The site on protein YffB from Burkholderiales posed a mixed chemical problem: an antibody Fv had to accommodate charged lysines, polar side chains and exposed nonpolar patches on one surface of helices and loops. All structures and effects described here were computed, and none was measured experimentally.

Target sequence: MKLYGIPNCDSVKKARAALTERGLAHEFHDFKKAGVPESHLDAWLAAAGWEVLLNRKGTSWRALPEATRDAVVDAATARAAMLLQASLIKRPVIEWPDGCITVGLDALR

Starting design: VH: EVQLQESGAELVRPGTSVKMSCKAAGYTFTDYDIGWVKQRPGHGLEWIGDITPSTGSTNYNEKFKGKATLTADTSSSTAYMQLSSLTSEDSALYYCAREVEGFSLYFDYWGQGTLVTVSA VL: DIVMTQSPASLSASVGETVTITCRASENILSFLTWYQQKQGKSPQLLVYNAERLAEGVPSRFSGSGSGTQFSLKINSLQPEDFGSYYCQHNVYVPITFGTGTKLEIK

Here is the predicted structure of the unmutated complex.
């Protein structure tokens, strides 16, 4: 399975700790070092939808000007913003061995 | 209170190396990335790179690959930068700075700077 | 790499005047722009983030604006402590780049 995120993010730290506690191996993709992979982002948007994938609770989103937030209205505008700022992507994104994609911590409960 | 204390000024010869330190206090060192910035008169501010202390992962500005090496010691809450093969172009003021939590890529606290003078 | 260009390079003004400094990005950065203030002989300090948000402790006479590729920093009613250098920075992805700088001097 593959985890995508930023290593110093609380949700990513919790996810990796939970996998380690369960003895589950994973690969980690660091958005800062390796960037946002466009084809994978397209798959995540298709699987989860842009509204689920968008990190509206994060400080990066909340601190944006209202006009900038209001311009994100569909998958295409969300995709453009996420490629520009990875912190707008809800983390972790998990690609499971069966091909399932989950966003956030709920899949690890 | 958040503090970044940099090591003292260095007077060094061309062709040598120098290693400077940035000691963090007042926060959890492993929660924040540390960036390094060069300042010379007439050249403004140049980002050298950063390090994630919890993993040792680094990003370098292409201009500084092979010149700068970034490391961190979590047990002493200290980030380090080594500059190699020094030339007069390396004479500058070097800042360490704390990147805000998450992937926000701006700096909320800066060290006082380490002055490096490369002189024959 | 994103190129950040500031204007003017230097500016003279009197205490009590209002000044505006501009910053241009070579590509769309939405609102992911940061301003720093560097007083003479001091380290840079965070002034504005996300184009218009004031850092803690920054007086309300400072305001940031803009989006996309064009941004401004406005300083109303200049005070003696406002003189120094101002730098913009994009904060979208690495490599981070800074603007060319604006030196604000007493007239």
């Amino acid at each position: 399975m593959k985890l995508y995120g930023i290593p110093n993010c609380d949700s990513v730290k919790k996810a990796r700790a939970a996998l380690t506690e369960r003895g589950l191996a994973h690969e980690f993709h660091d958005f800062k070092k390796a960037g946002v992979p466009e084809s994978h982002l397209d798959a995540w948007l298709a699987a989860a939808g842009w509204e689920v994938l968008l990190n509206r609770k994060g400080t990066s989103w909340r601190a944006l000007p209202e006009a900038t937030r209001d311009a994100v209205v569909d998958a295409a505008t969300a995709r453009a913003a996420m490629l520009l700022q990875a912190s707008l992507i809800k983390r972790p994104v998990i690609e499971w061995p069966d091909g399932c994609i989950t966003v956030g911590l709920d899949a690890l409960r | 209170e958040v503090q970044l204390q940099e090591s003292g000024a260095e007077l060094v010869r061309p062709g040598t190396s120098v290693k400077m330190s940035c000691k963090a206090a007042g926060y959890t060192f492993t929660d924040y990335d540390i960036g390094w910035v060069k300042q010379r008169p007439g050249h403004g501010l140049e980002w050298i790179g950063d390090i994630t202390p919890s993993t040792g992962s680094t990003n370098y500005n292409e201009k500084f690959k092979g010149k700068a090496t970034l490391t961190a010691d979590t047990s002493s809450s200290t980030a380090y930068m080594q500059l190699s093969s020094l030339t007069s172009e390396d004479s500058a003021l070097y800042y360490c700075a704390r990147e805000v939590e998450g992937f926000s890529l701006y700096f909320d606290y800066w060290g006082q700077g380490t002055l490096v003078t490369v002189s024959a | 790499d994103i190129v950040m260009t500031q204007s003017p390079a230097s500016l003279s003004a009197s205490v009590g005047e209002t000044v505006t400094i501009t910053c241009r990005a070579s590509e769309n950065i939405l609102s992911f722009l940061t301003w720093y203030q560097q007083k003479q002989g001091k380290s840079p300090q965070l002034l504005v983030y996300n184009a218009e948000r004031l850092a803690e402790g920054v007086p309300s006479r400072f305001s940031g604006s803009g989006s996309g590729t064009q941004f401004s920093l406005k300083i109303n009613s200049l005070q003696p402590e406002d003189f120094g250098s101002y730098y913009c920075q994009h904060n979208v992805y690495v490599p981070i780049t800074f603007g060319t700088g604006t030196k604000l001097e007493i007239k």

Numbering is sequential along each chain. Binder residues are marked VH or VL, and unmarked residues belong to the target.

## Candidate 1

The edits were VH S104M and VL S31V/V94L. VH S104 had grazed S60 and Q85, VL S31 had hydrogen-bonded to T68, and VL V94 had just reached K32. Predicted binding was greatly improved, and this became the running best. VH M104 lay against S60 and VL L94 against K32, so longer nonpolar side chains probably outweighed the lost hydrogen bond.

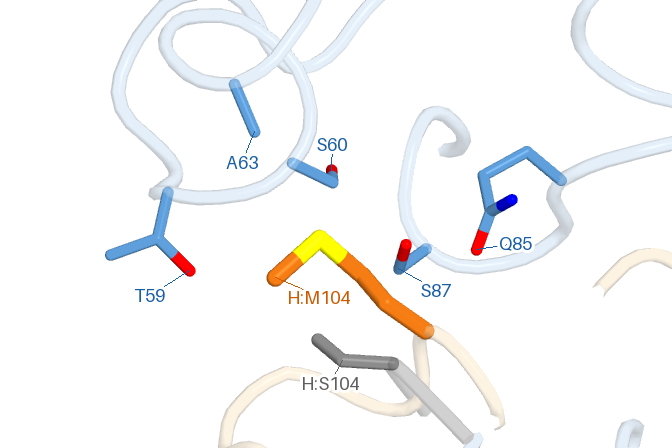
VH S104M is shown near S60 and Q85, with the old side chain gray, the new one orange and target residues blue. Each close-up shows one of several predicted models, with close polar atoms joined by dashes; only those that persist from model to model count as bonds in the text.

## Candidate 2

VH S57M and VL I29Q/N50W replaced slight contacts with K33 and L84 and a hydrogen bond from VL N50 to the A63 backbone. The candidate was predicted to bind much more weakly. No reliable pose emerged, leaving the cause uncertain, although tryptophan may have been too bulky beside that backbone.

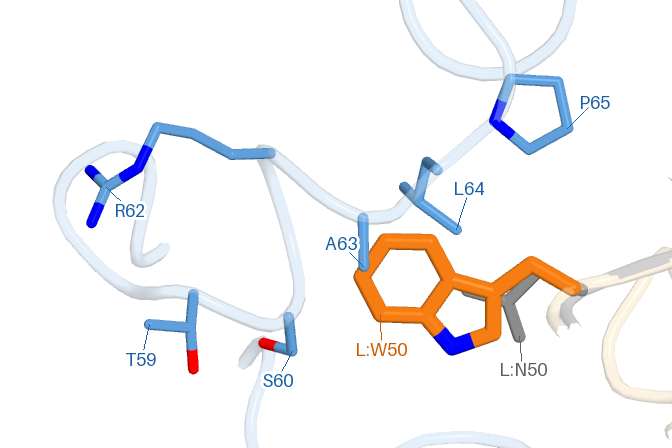
VL N50W is shown near R62, A63 and L64, superposed on the earlier pose.

## Candidate 3

VH T58S/L105I was combined with VL F32Y/Y93V. VH T58 had made a backbone hydrogen bond to K33, and VL F32 had rested on L64, L84 and Q85; the others had brushed K32 and L84. These edits were expected to reduce affinity sharply. VL Y32 bonded to the S60 backbone, but the pose shifted and backbone bonds to K33 and S87 disappeared, plausibly a poor exchange.

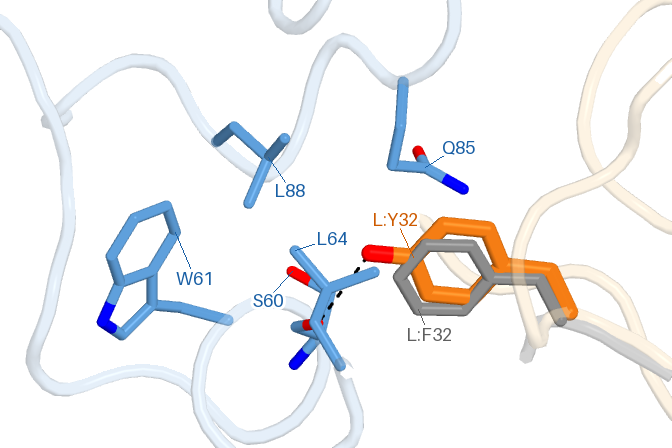
VL F32Y is shown near S60, L64 and Q85, with the old binder superposed on the new pose.

## Candidate 4

VH S54T and VL I29V altered a serine hydrogen-bonded to N8 and an isoleucine at the edge of L84. Predicted binding fell steeply. The complex could not be modelled confidently, so no contact explained why such conservative edits cost so much.

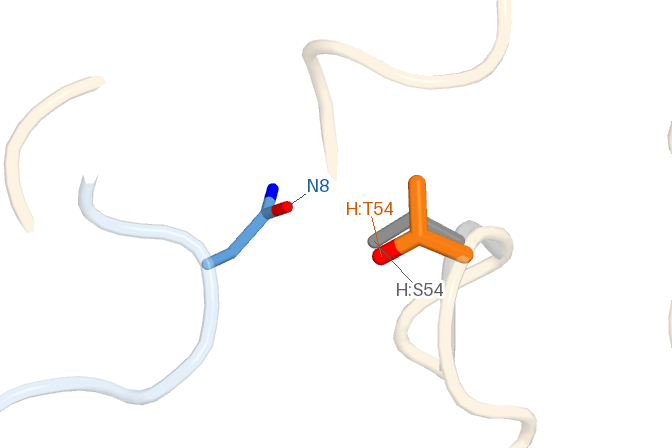
VH S54T is shown beside N8, superposed on the earlier pose.

## Candidate 5

The edits were VH N59Y and VL E52Y/R53Y/V92I. VH N59 had skimmed K32 and K33, VL E52 had contacted P65, VL R53 had bonded to the R62–L64 backbone, and VL V92 had contacted L84. Predicted binding was reduced. VH Y59 gained a hydrogen bond to D30, but losses of backbone bonds to A63, L64 and S87 and of packing on P65 may have outweighed it.

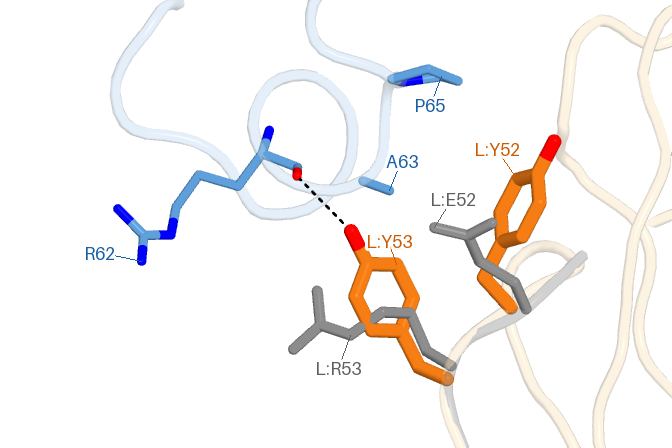
VL E52Y/R53Y is shown near R62, A63 and P65, with the old binder superposed on the new pose.

## Candidate 6

VH F103G removed a ring lying against I6, F31, K32 and A86, while VL L30M replaced a leucine on L84. The pair was expected to enhance affinity and was carried forward. VL M30 reached both A81 and L84, VH D33 bonded to N8, and VH L105 settled against K32. Removing the ring may have let its neighbours fit more closely.

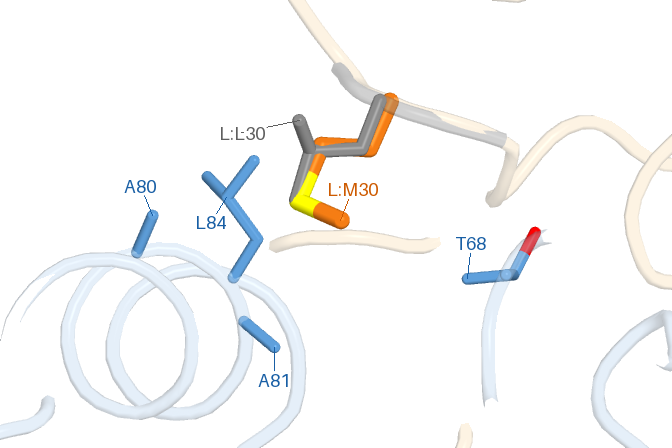
VL L30M is shown near A80, A81 and L84.

## Candidate 7

VH D31S accompanied VL I29L/R53I/Y93R. VL R53 had bonded to the R62–L64 backbone but lay near the like-charged R69. VH D31 had grazed N8 and K13, VL I29 had grazed L84, and VL Y93 had lacked a stable contact. Predicted to bind more tightly, this candidate became the running best. VL I53 packed against P65, and relief of charge repulsion may have helped, although the tyrosine in candidate 5 had also removed that charge.

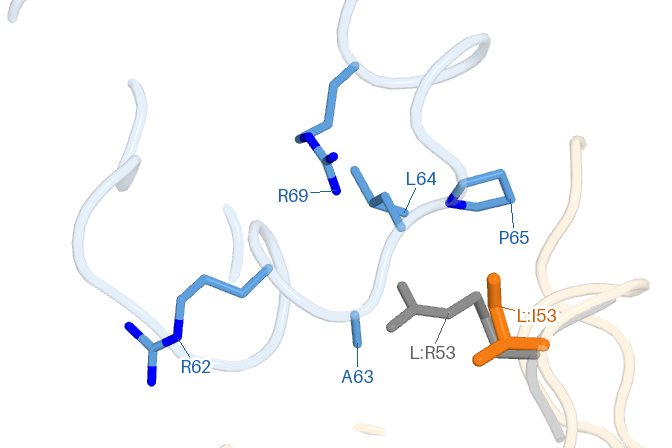
VL R53I is shown near P65 and R69.

## Candidate 8

VH Y32R/D50S/T52L and VL L94R changed two residues beside N8, the VH D50 salt bridge to K32, and the leucine against K32. Predicted binding was greatly reduced. VH S50 lost contact, and VL R94 bonded to the K32 backbone. Removing an acid while adding a positive charge near this lysine was probably unfavorable.

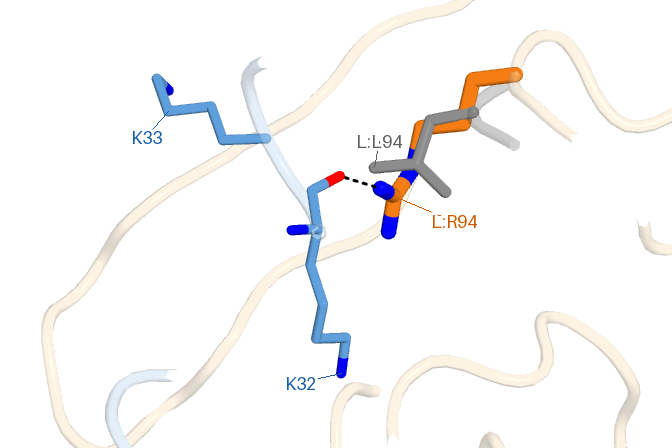
VL L94R is shown near K32 and K33.

## Candidate 9

The edits were VH E99D/G102T and VL L94Y. VH E99 had formed a salt bridge with K32, VH G102 a backbone hydrogen bond with S87, and VL L94 a nonpolar contact with K32. Weaker binding was predicted. Both VH interactions were lost, the shorter aspartate apparently falling short of the lysine. New hydrogen bonds from VH T102 to N8 and VL Y94 to K32 did not seem to compensate.

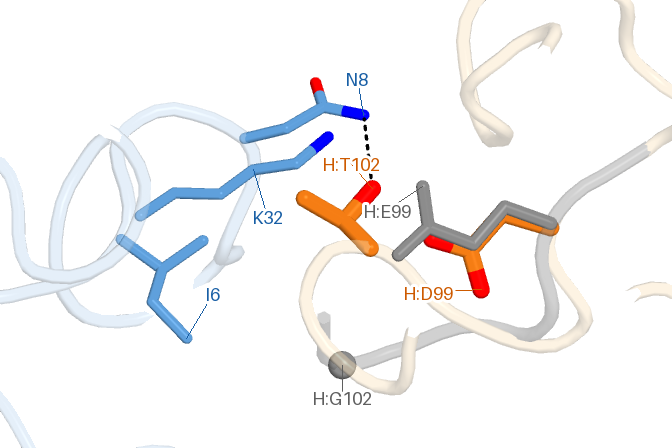
VH E99D/G102T is shown near I6, N8 and K32, with the old binder superposed on the new pose.

## Candidate 10

VH S31W and VL V31E replaced small residues lightly touching N8 and the L64/P65/T68 patch, respectively. A large reduction in affinity was expected. VH W31 added little contact, while VL E31 hydrogen-bonded to T68. Placing a charge against this partly nonpolar patch may have been costly.

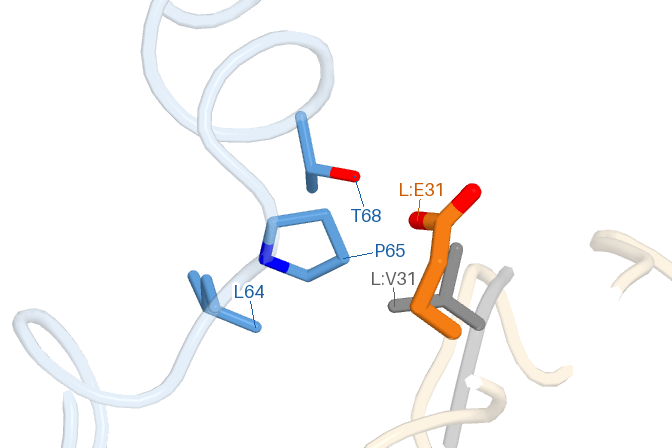
VL V31E is shown near L64, P65 and T68.

## Candidate 11

VH M104L/L105N and VL V31S altered packing on S60, Q85 and K32 and the light contact near T68. The candidate was predicted to bind more weakly. VH L104 kept its partners and VL S31 regained the T68 hydrogen bond, but VH N105 scarcely reached K32. Lost nonpolar contact there, and between VL I53 and P65, was a plausible cause.

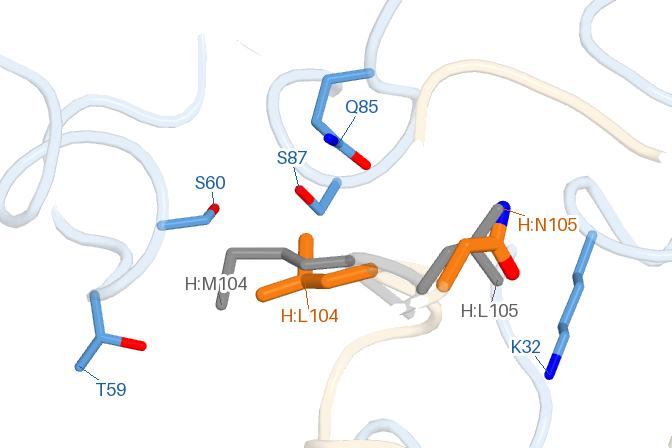
VH M104L/L105N is shown near K32, S60 and Q85.

## Candidate 12

VH D33M/G102S was paired with VL N28K/Y49F. VH D33 had bonded to N8 and K32, and VH G102 to S87; VL N28 had brushed L84, and VL Y49 had rested on A63. Predicted binding declined. The VL contacts persisted, but VH M33 offered only packing on K32 and VH S102 lost the S87 bond, suggesting that the missing polar interactions mattered.

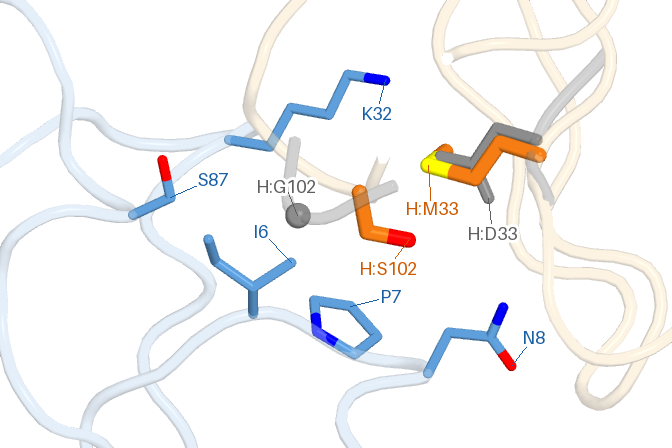
VH D33M/G102S is shown near N8, K32 and S87.

## Candidate 13

VH Y32G/D33F and VL L29G/V92T replaced the aspartate bridging N8 and K32, a tyrosine grazing N8, and two residues at L84. Predicted binding was far weaker. No dependable pose was obtained; the missing acid or loops loosened by glycine could have been responsible.

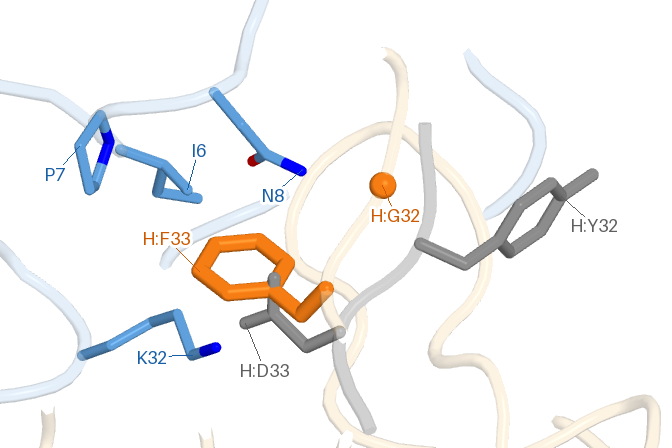
VH Y32G/D33F is shown near P7, N8 and K32.

## Candidate 14

VH T55V/V100A and VL I96F changed residues that had no persistent target contact. Predicted binding was improved, and the edits were retained. VL F96 packed against K32, VH V55 approached P7, and VH A100 remained out of contact. The ring probably covered the lysine's hydrocarbon stem, though its contribution was not isolated.

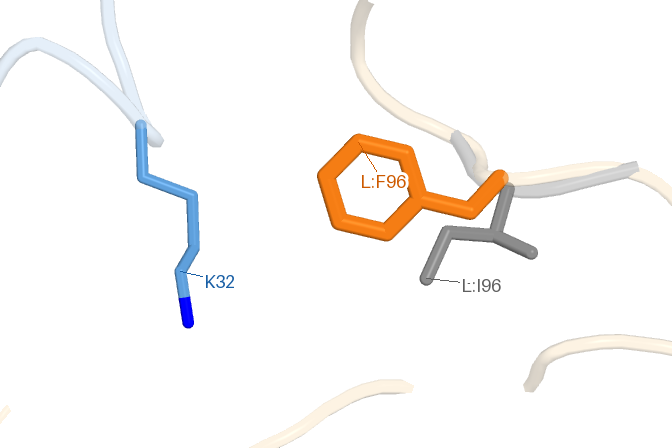
VL I96F is shown beside K32.

## Candidate 15

VH T58Q and VL V31L altered the residue with a backbone bond to K33 and the valine near P65. The pair was expected to reduce affinity greatly. VL L31 packed on P65, but the K33 bond vanished, as in candidate 3, and contacts with P7 and N8 were lost. Threonine may have held the VH loop in a suitable shape.

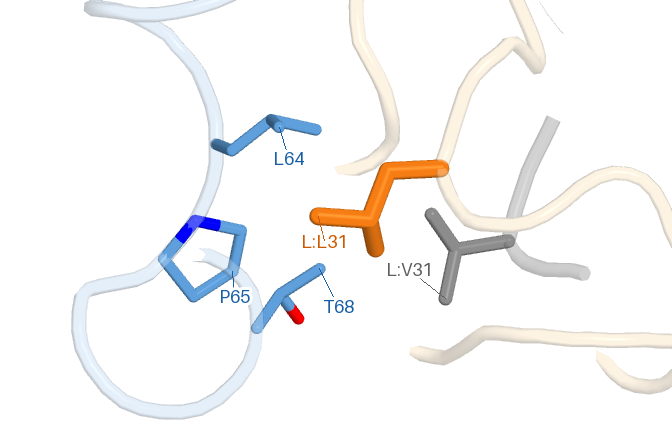
VL V31L is shown near L64, P65 and T68.

## What the predictions favor

Candidate 14 was the best overall and was predicted to bind much more tightly than the start, with a confidently modelled interface. It carried VH D31S/T55V/V100A/F103G/S104M and VL I29L/L30M/S31V/R53I/Y93R/V94L/I96F.

Final design: VH: EVQLQESGAELVRPGTSVKMSCKAAGYTFTSYDIGWVKQRPGHGLEWIGDITPSVGSTNYNEKFKGKATLTADTSSSTAYMQLSSLTSEDSALYYCAREAEGGMLYFDYWGQGTLVTVSA VL: DIVMTQSPASLSASVGETVTITCRASENLMVFLTWYQQKQGKSPQLLVYNAEILAEGVPSRFSGSGSGTQFSLKINSLQPEDFGSYYCQHNVRLPFTFGTGTKLEIK

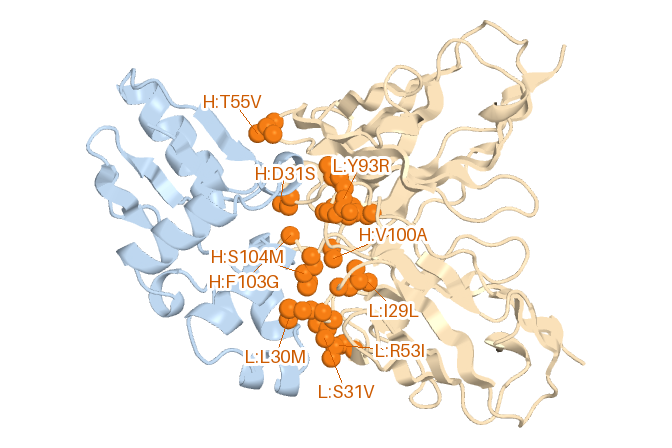
The final complex is shown with the target pale blue, the binder pale orange and side chains that differ from the start as orange spheres.

Because edits came in groups, individual preferences remained inferences. The predictions favored surrounding K32 with acids at VH D33, D50 and E99 and nonpolar side chains at VH L105, VL L94 and VL F96. They favored hydrogen bonds from VH D33 and S54 to N8, from VH T58 to K33, from glycines at VH 102 and 103 to S87, and from VL N50 to A63. Elsewhere, nonpolar packing was preferred: VH M104 on S60, VL I53 on P65, and VL M30, F32 and V92 around L84, with a compact valine at VL 31.

The changes to avoid, on these predictions, were removing or shortening the acids around K32, adding positive charge beside it, replacing VH T58 or G102, and trading established contacts for new hydrogen bonds.